# Designing a minibinder against a VRR-NUC domain

A tryptophan sits in a short loop between two helical stretches of the target, a VRR-NUC domain-containing protein from Phycicoccus endophyticus. The site around it includes hydrophobic side chains and strands whose backbones can pair with a partner, here a 74-residue minibinder. All structures and binding effects described here come from computation, not measurement.

Target sequence: MAQTLRCLTYHTHDSRRSNPGSPDLVIAGRRGVLYRELKTATGRLSRAQDEWLSTLVLAGANAAVWRPEDWPVRIHREIRAVS

Starting binder: MESKIEKVAAGLVKGMLTLGEYSPKYRQIIFRLRDDEGELVVILNIPENVEVEVEEDENGNLTANLEIVEEEEQ

At the start, the binder's first helix lies against target Leu25, Leu38, Trp66, Trp71, Ile75 and Ile79. Its first strand runs along target residues 7 to 13, and its second pairs with target residues 24 to 28. Every change is made in the binder, and each variant is compared with the working design, the best one up to that point.

## Ala9Phe and Arg27Asn

How does the variant with Ala9Phe and Arg27Asn rank against the working design?

Prediction: Far below it, so neither change is kept. Binder Ala9, in the first helix, rests against target Ile79, while Arg27, in the first strand, only grazes target His13. The variant cannot be placed reliably, so its contacts are unknown. A phenyl ring may be too large for the alanine's space, though the asparagine could also contribute.

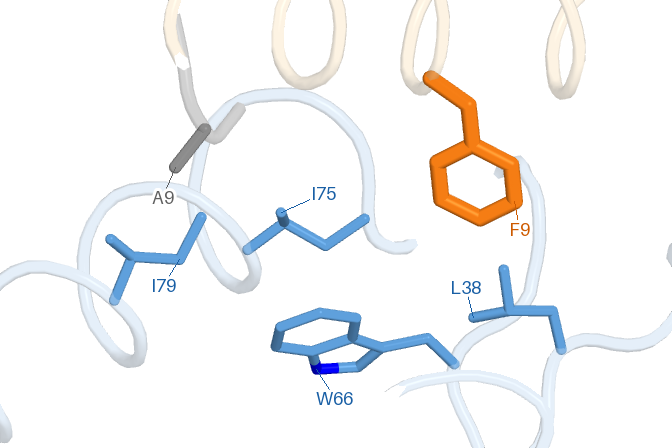
Ala9Phe overlaid on the earlier pose, with the old side chain gray, the new one orange, and target Leu38, Trp66, Ile75 and Ile79 blue. These views use one predicted model apiece and draw its polar contacts as dashes; some don't hold up in repeat predictions, and the text doesn't count them.

## Glu2Leu and Phe31Arg

Does the variant with Glu2Leu and Phe31Arg gain or lose affinity?

Prediction: It gains a great deal and becomes the working design. Near the binder's N-terminus, Leu2 still leans on target His76, without the glutamate's hydrogen bond. In the first strand, Phe31 lies against target Tyr10, whereas Arg31 lies against Cys7. Binder Ala10 also loses touch with target His76. Leucine may suit the histidine's flat face, and arginine may suit a partly exposed strand, but the credit cannot be divided.

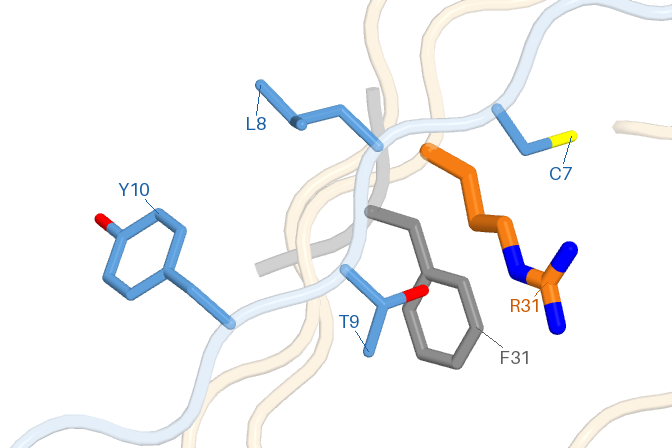
Phe31Arg with target Cys7, Leu8, Thr9 and Tyr10.

## Arg31Tyr and Leu40Phe

What do Arg31Tyr and Leu40Phe do to the binder's affinity?

Prediction: They lower it sharply and are set aside. Binder Arg31 contacts target Cys7, and Leu40, in the second strand, sits against the target's last residue, Ser83. With rigid rings at both positions, no dependable binding arrangement emerges. Crowding is plausible, but either ring could be responsible.

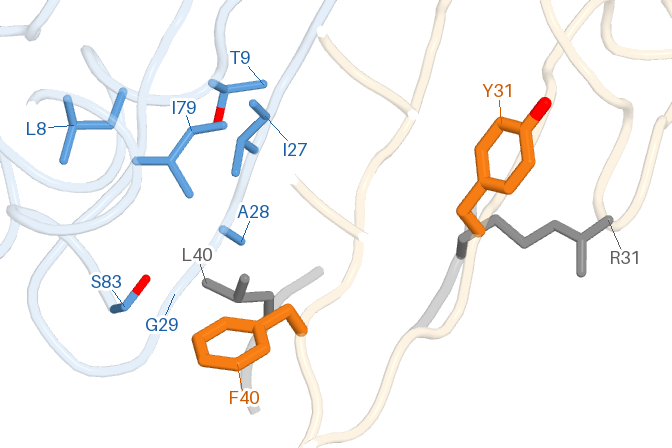
Arg31Tyr and Leu40Phe with target Leu8, Thr9, Ile27, Ile79 and Ser83.

## Met1Ser and Tyr26Arg

After Met1Ser and Tyr26Arg, does binding go down?

Prediction: No, it goes up, and both changes join the working design. Binder Tyr26, in the first strand, only brushes target Ser15 and Ser18, but Arg26 forms a salt bridge with target Asp24. Ser1 loses the backbone hydrogen bond that Met1 makes to target Arg80. The new pairing of opposite charges is the likelier source of the gain, although it is not tested alone.

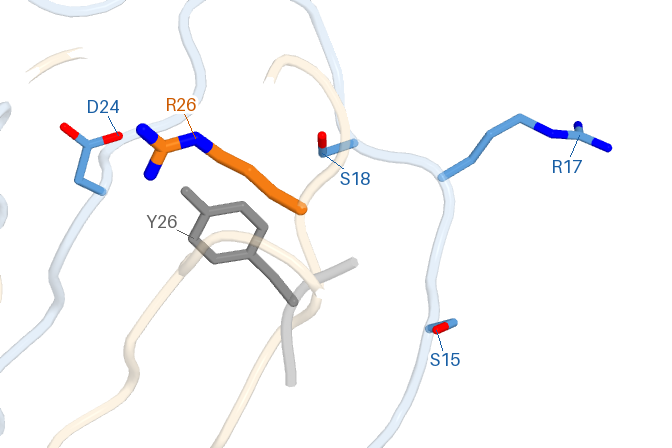
Tyr26Arg with target Ser15, Arg17, Ser18 and Asp24.

## Ala10Ser and Leu17Phe

Would you keep or drop the variant with Ala10Ser and Leu17Phe?

Prediction: Drop it, as binding suffers badly. In the binder's first helix, Ala10 touches target Trp71, and Leu17 nestles against target Leu38, Arg67 and Pro68. The variant adopts a different pose, in which neither new residue holds a lasting contact. Serine adds polarity and favors helices less than alanine, while phenylalanine adds bulk, so either might unseat the helix.

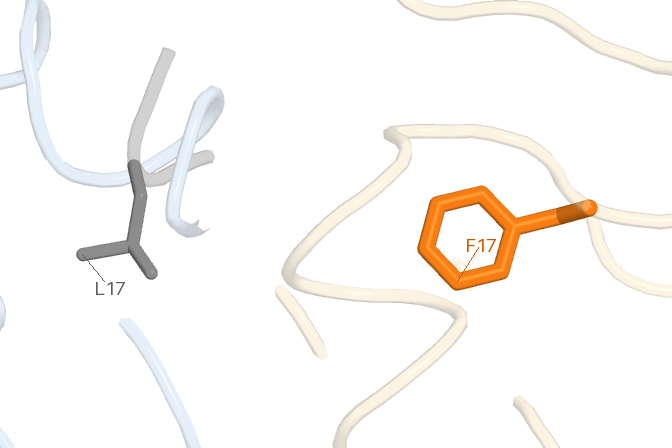
Leu17Phe with the old binder overlaid on the variant's pose and no target residues drawn.

## Val13Met and Asp36Glu

Where does the variant with Val13Met and Asp36Glu stand against the working design?

Prediction: Far below it, and it is discarded. Binder Val13 fits among target Leu25, Trp66 and Ile75, whereas Asp36, in a loop, has no persistent target contact. The variant's placement is too uncertain to read. Suspicion falls mainly on methionine, which may be too long for a hydrophobic hollow that accommodates valine.

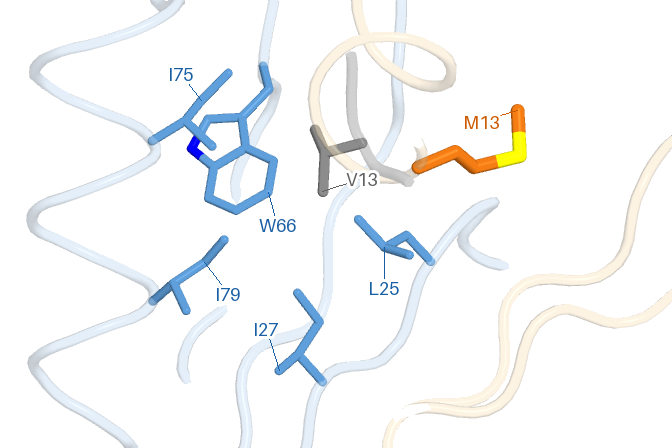
Val13Met overlaid on the earlier pose, with target Leu25, Trp66, Ile75 and Ile79.

## Arg26Tyr and Arg31Phe

Is affinity gained or lost with Arg26Tyr and Arg31Phe?

Prediction: It is lost, so both arginines stay. These changes restore the binder's starting residues. Tyr26 gives up the salt bridge to target Asp24 and merely skims target residues 16 to 18. Position 31 moves from target Thr9, its partner in the working design, back to Tyr10, and binder Ile29 gains contact with target Thr12. The result supports the arginines as a pair without showing what each is worth.

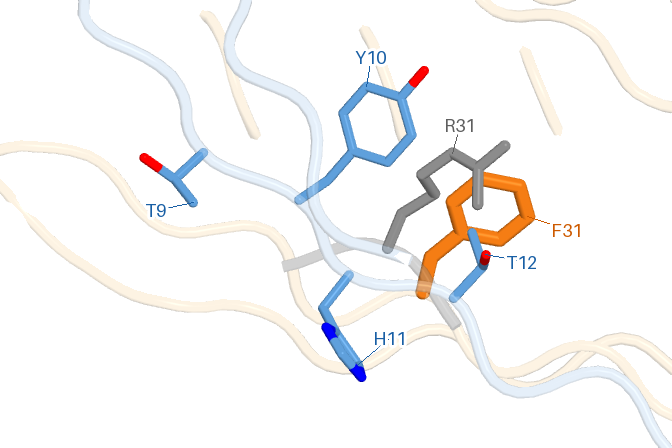
Arg31Phe with target Thr9, Tyr10, His11 and Thr12.

## Ala10Arg and Val41Gly

How do Ala10Arg and Val41Gly affect affinity?

Prediction: They lower it greatly, and neither is kept. Binder Ala10 sits against target Trp71, and Val41 pairs its backbone with target Ala28. No trustworthy pose is found for the variant. Arginine may crowd the tryptophan, and glycine, though still capable of backbone hydrogen bonds, may make the second strand too flexible.

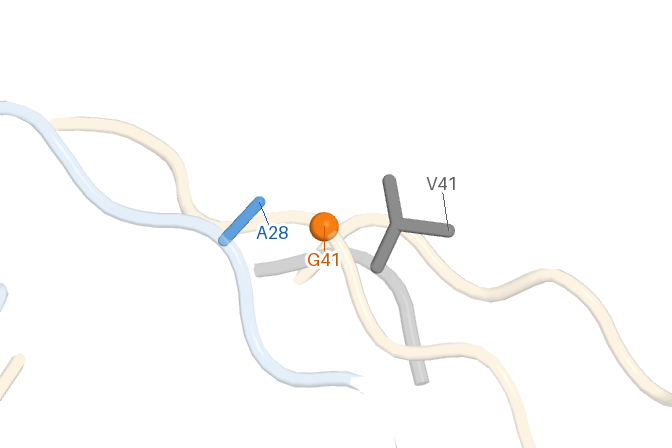
Val41Gly with target Ala28.

## Ile29Val and Leu44Met

Does binding fall after Ile29Val and Leu44Met?

Prediction: No, it rises, and this variant becomes the working design. In the binder's first strand, Ile29 has no stable target contact, and Val29 only grazes target Tyr10. In the second strand, Met44 brushes target Asp24 and Leu25 just as Leu44 does. These contacts do not explain the gain, which might come from packing within the binder.

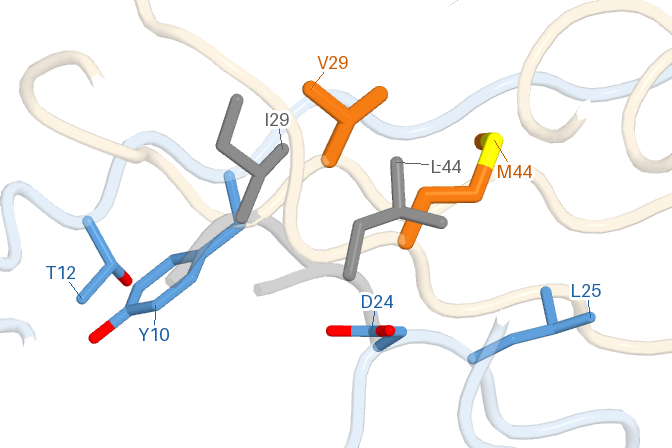
Ile29Val and Leu44Met with target Tyr10, Thr12, Asp24 and Leu25.

## Arg27Lys and Glu56Gln

Should the variant with Arg27Lys and Glu56Gln be kept or dropped?

Prediction: Binding hardly shifts either way, so the working design stays. Binder Arg27 lightly touches target His11, and Glu56, in the third strand, lightly touches target Leu5. Both contacts fade, as does that between binder Leu62 and target Leu5. These peripheral contacts seem to contribute little.

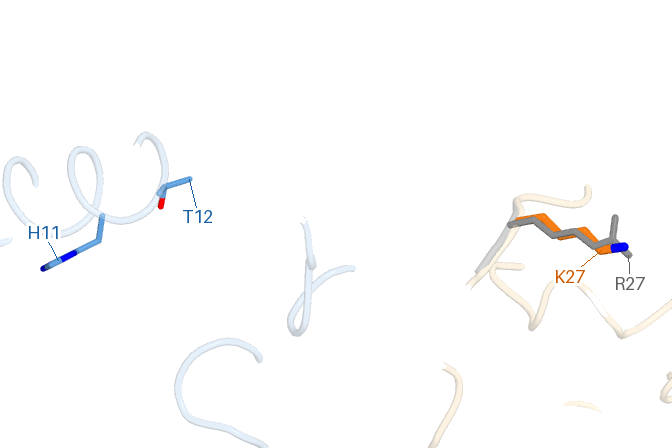
Arg27Lys with target His11 and Thr12.

## Arg32Glu and Glu56His

How does the variant with Arg32Glu and Glu56His rank?

Prediction: Below the working design, which is retained. Binder Arg32, in the first strand, skims target residues 6 to 8, whereas Glu32 pairs its backbone with target Leu8 and hydrogen-bonds to Tyr10. His56 brushes target Ala2 and Gln3 instead of Leu5. Binder Ala10, Val29 and Ile30 also gain contacts.

However, binder Leu2 leaves target His76 and Arg80, and binder Glu6 loses its hydrogen bond to target Ser83. The losses near the binder's N-terminus may outweigh the gains along the strand.

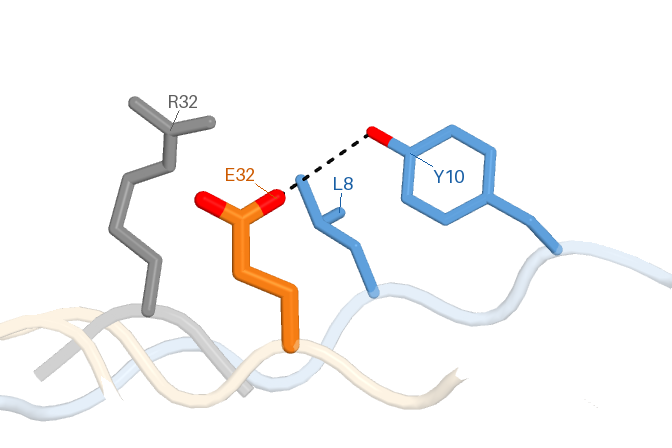
Arg32Glu with target Leu8 and Tyr10, the old binder overlaid on the variant's pose.

## Lys14Tyr and Leu40Glu

Does the binder gain or lose affinity with Lys14Tyr and Leu40Glu?

Prediction: It loses heavily, and the variant is dropped. In the binder's helix, Tyr14 lies against target Trp71 as Lys14 does. Glu40 replaces the leucine's packing against target Ser83 with a hydrogen bond. Placing a charge near target Ile27 and Ile79 may cost more in lost contact with water than that bond repays, though the tyrosine cannot be cleared.

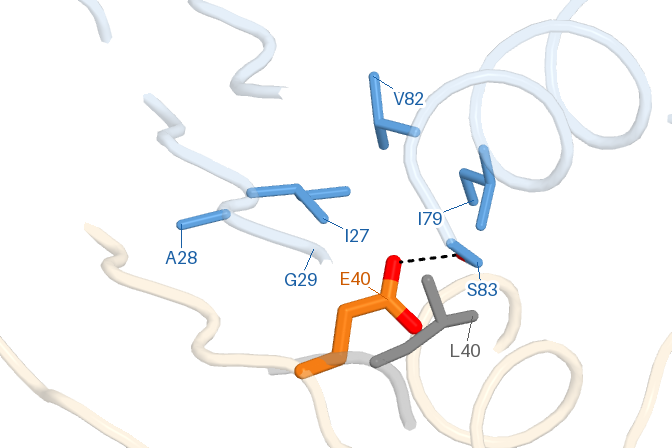
Leu40Glu with target Ile27, Ile79, Val82 and Ser83.

## Lys14Met and Leu62Met

What do Lys14Met and Leu62Met do to affinity?

Prediction: Nothing meaningful, so the working design is unchanged. Binder Met14 preserves the contact with target Trp71, suggesting that a flexible chain against the ring matters more than the lysine's charge. In the fourth strand, Met62 lets go of target Leu5, which Leu62 touches, again at no evident cost.

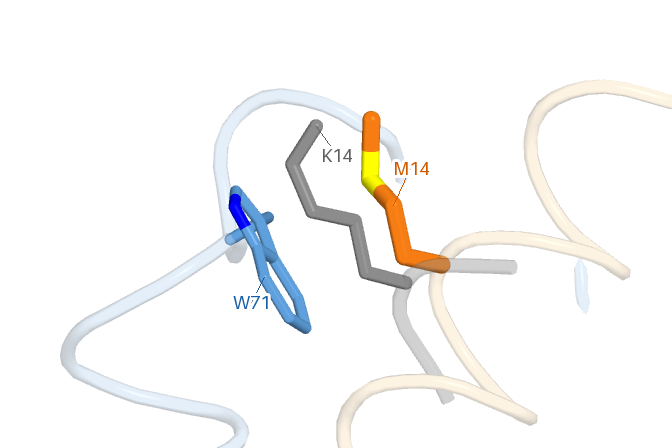
Lys14Met with target Trp71.

## Leu17Met and Leu40Phe

With Leu17Met and Leu40Phe, does binding go down?

Prediction: Yes, steeply, and both leucines stay. Binder Leu17 normally meets target Leu38, Arg67 and Pro68, and Leu40 meets target Ser83, but this variant has no reliable placement. Each position has now appeared repeatedly in much poorer variants, always alongside another change. Leucine's branched, nonpolar shape may suit both sites, though neither is isolated.

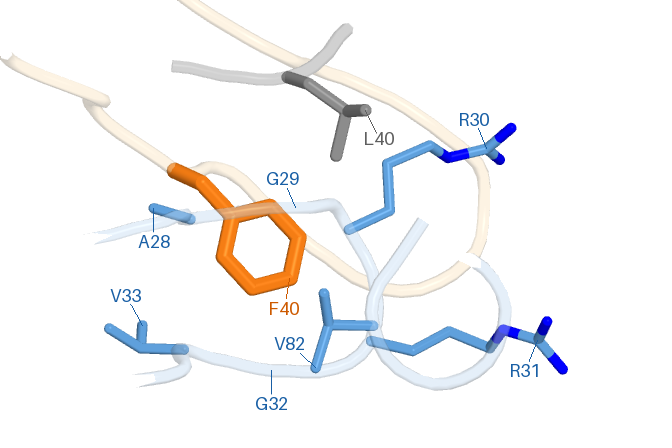
Leu40Phe overlaid on the earlier pose, with target Ala28, Gly29, Arg30, Val33 and Val82.

## Lys25Met and Arg27Tyr

Would you keep the variant with Lys25Met and Arg27Tyr, or drop it?

Prediction: Drop it, since binding is much weaker. In a binder loop, position 25 trades a glancing contact with target Asp14 for one with Arg16. Tyr27 lies more fully against target His11 than Arg27 does, and binder Ser1, Ile30 and Arg32 gain backbone hydrogen bonds. The contacts do not account for so large a loss, although removing positive charge near target Asp14 might play a part.

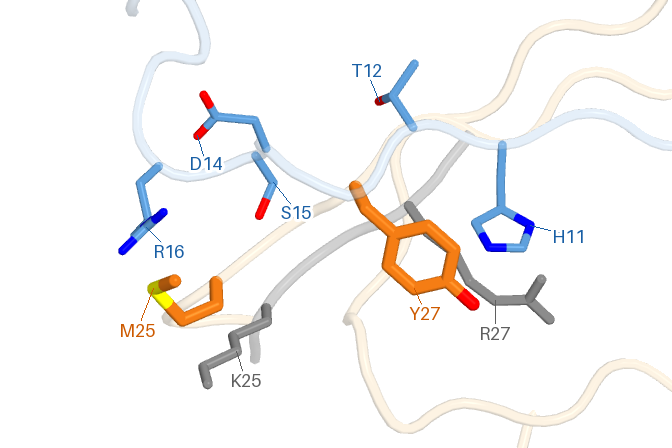
Lys25Met and Arg27Tyr with target His11, Asp14 and Arg16.

## Met16Leu and Ile43Trp

How does the variant with Met16Leu and Ile43Trp compare with the working design?

Prediction: It ranks below it and is not adopted. From the binder's helix, Met16 reaches target Asp24, Leu25 and Leu38, while the shorter Leu16 retains only Leu38. In the second strand, Trp43 keeps the isoleucine's backbone pairing and side-chain contact with target Val26 and adds Leu25. The pose shifts, and binder Leu62 leaves target Leu5. Lost reach at position 16 or extra bulk at position 43 could be the cause.

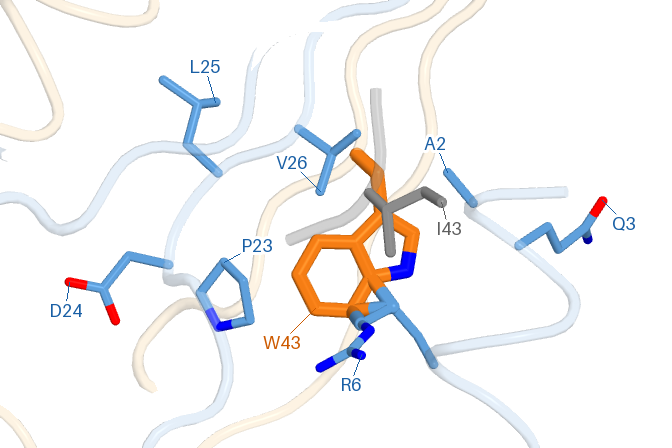
Ile43Trp with target Pro23, Asp24, Leu25 and Val26.

## Glu21Asp and Arg32Lys

Is affinity gained or lost with Glu21Asp and Arg32Lys?

Prediction: Neither, and the working design stands. Binder Glu21, in a loop, rests on target Thr40, which the shorter Asp21 scarcely reaches. Lys32 gives up the arginine's faint contacts with target residues 6 to 8. Both changes preserve charge, and the contacts they weaken appear to matter little.

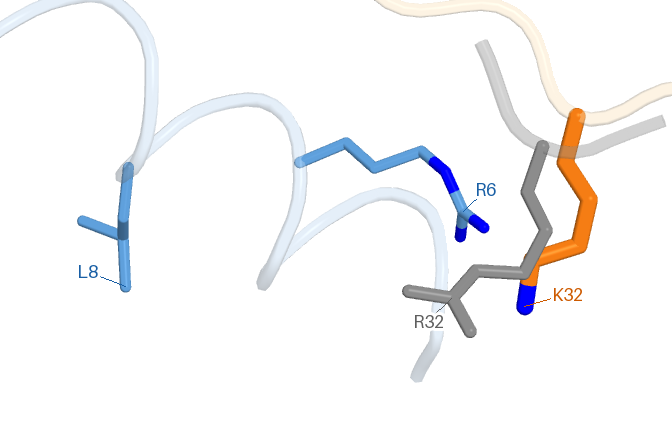
Arg32Lys with target Arg6 and Leu8.

## Arg26Lys and Val42Ile

What happens to affinity with Arg26Lys and Val42Ile?

Prediction: It holds steady, and the changes are not carried forward. Binder Lys26 maintains the salt bridge with target Asp24, suggesting that either positive side chain can serve. In the second strand, Val42 sits against target Ile27, while Ile42 makes only light contact with target residues 25 to 27. The added carbon brings no evident benefit.

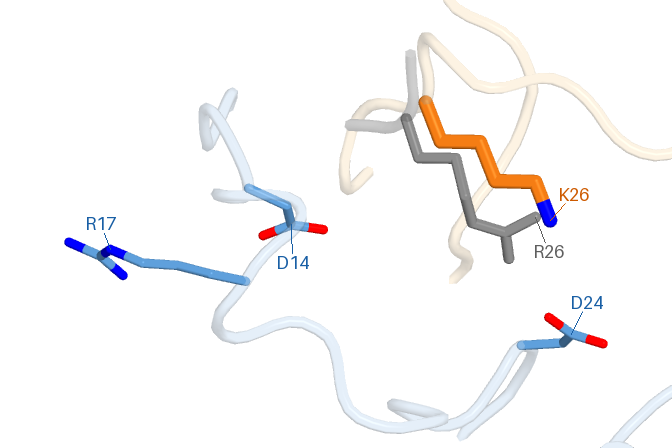
Arg26Lys with target Asp14, Arg17 and Asp24.

## Ile30Met and Glu39Met

Does binding decline after Ile30Met and Glu39Met?

Prediction: No, it stays level, so the working design remains. Binder Ile30 lies against target Tyr10, while Met30 has no consistent partner. In the second strand, Met39 skims target residues 28 to 30 just as Glu39 does. Neither that tyrosine contact nor the glutamate's charge seems essential.

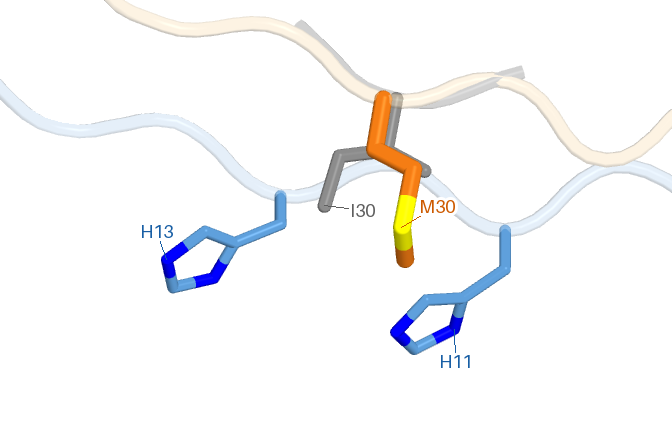
Ile30Met with target His11 and His13, the old binder overlaid on the variant's pose.

## The resulting design

The best design overall carries Met1Ser, Glu2Leu, Tyr26Arg, Ile29Val, Phe31Arg and Leu44Met. It is predicted to bind far better than the starting binder, and its interface is modelled with confidence.

Final binder: SLSKIEKVAAGLVKGMLTLGEYSPKRRQVIRRLRDDEGELVVIMNIPENVEVEVEEDENGNLTANLEIVEEEEQ

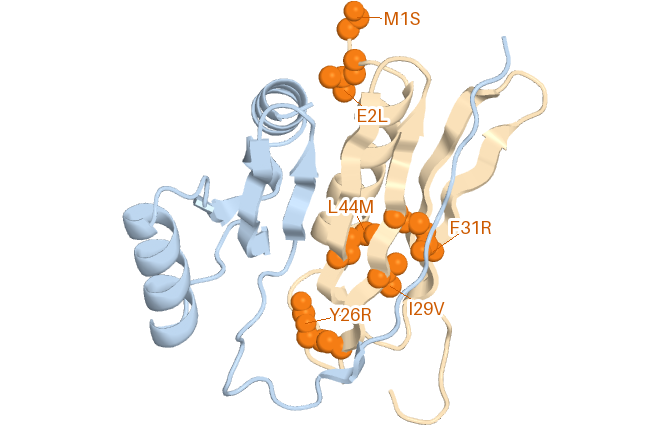
The whole final complex, with the target pale blue, the binder pale orange, and side chains that differ from the start as orange spheres.

## What does this target want from a binder?

The predictions favor a closely fitted helix. That means small binder residues, Ala9 and Ala10, against target Ile79 and Trp71, and compact Val13 among target Leu25, Trp66 and Ile75. Binder Met16 and Leu17 supply longer nonpolar side chains around target Leu38, and either lysine or methionine at position 14 can lie against target Trp71. At the helix's beginning, binder Leu2 meets target His76 and Arg80, and Glu6 hydrogen-bonds to target Ser83.

They also favor an intact second strand, with binder Val41, Ile43 and Asn45 pairing with the backbones of target Ala28, Val26 and Asp24, and leucine at position 40. In the first strand, the favored residues are a positive side chain at position 26 for target Asp24, and Arg31, which hydrogen-bonds to target Thr9 in the final model. Binder Val29 and Met44 are favored together, for reasons the contacts leave open.

The predictions argue against extra bulk at binder positions 9, 10, 13 and 43, replacing either Leu17 or Leu40, and glycine in the pairing strand, though all these warnings rest on paired changes. Conservative changes at the edges are mostly tolerated, and an added hydrogen bond or contact does not by itself mean stronger predicted binding.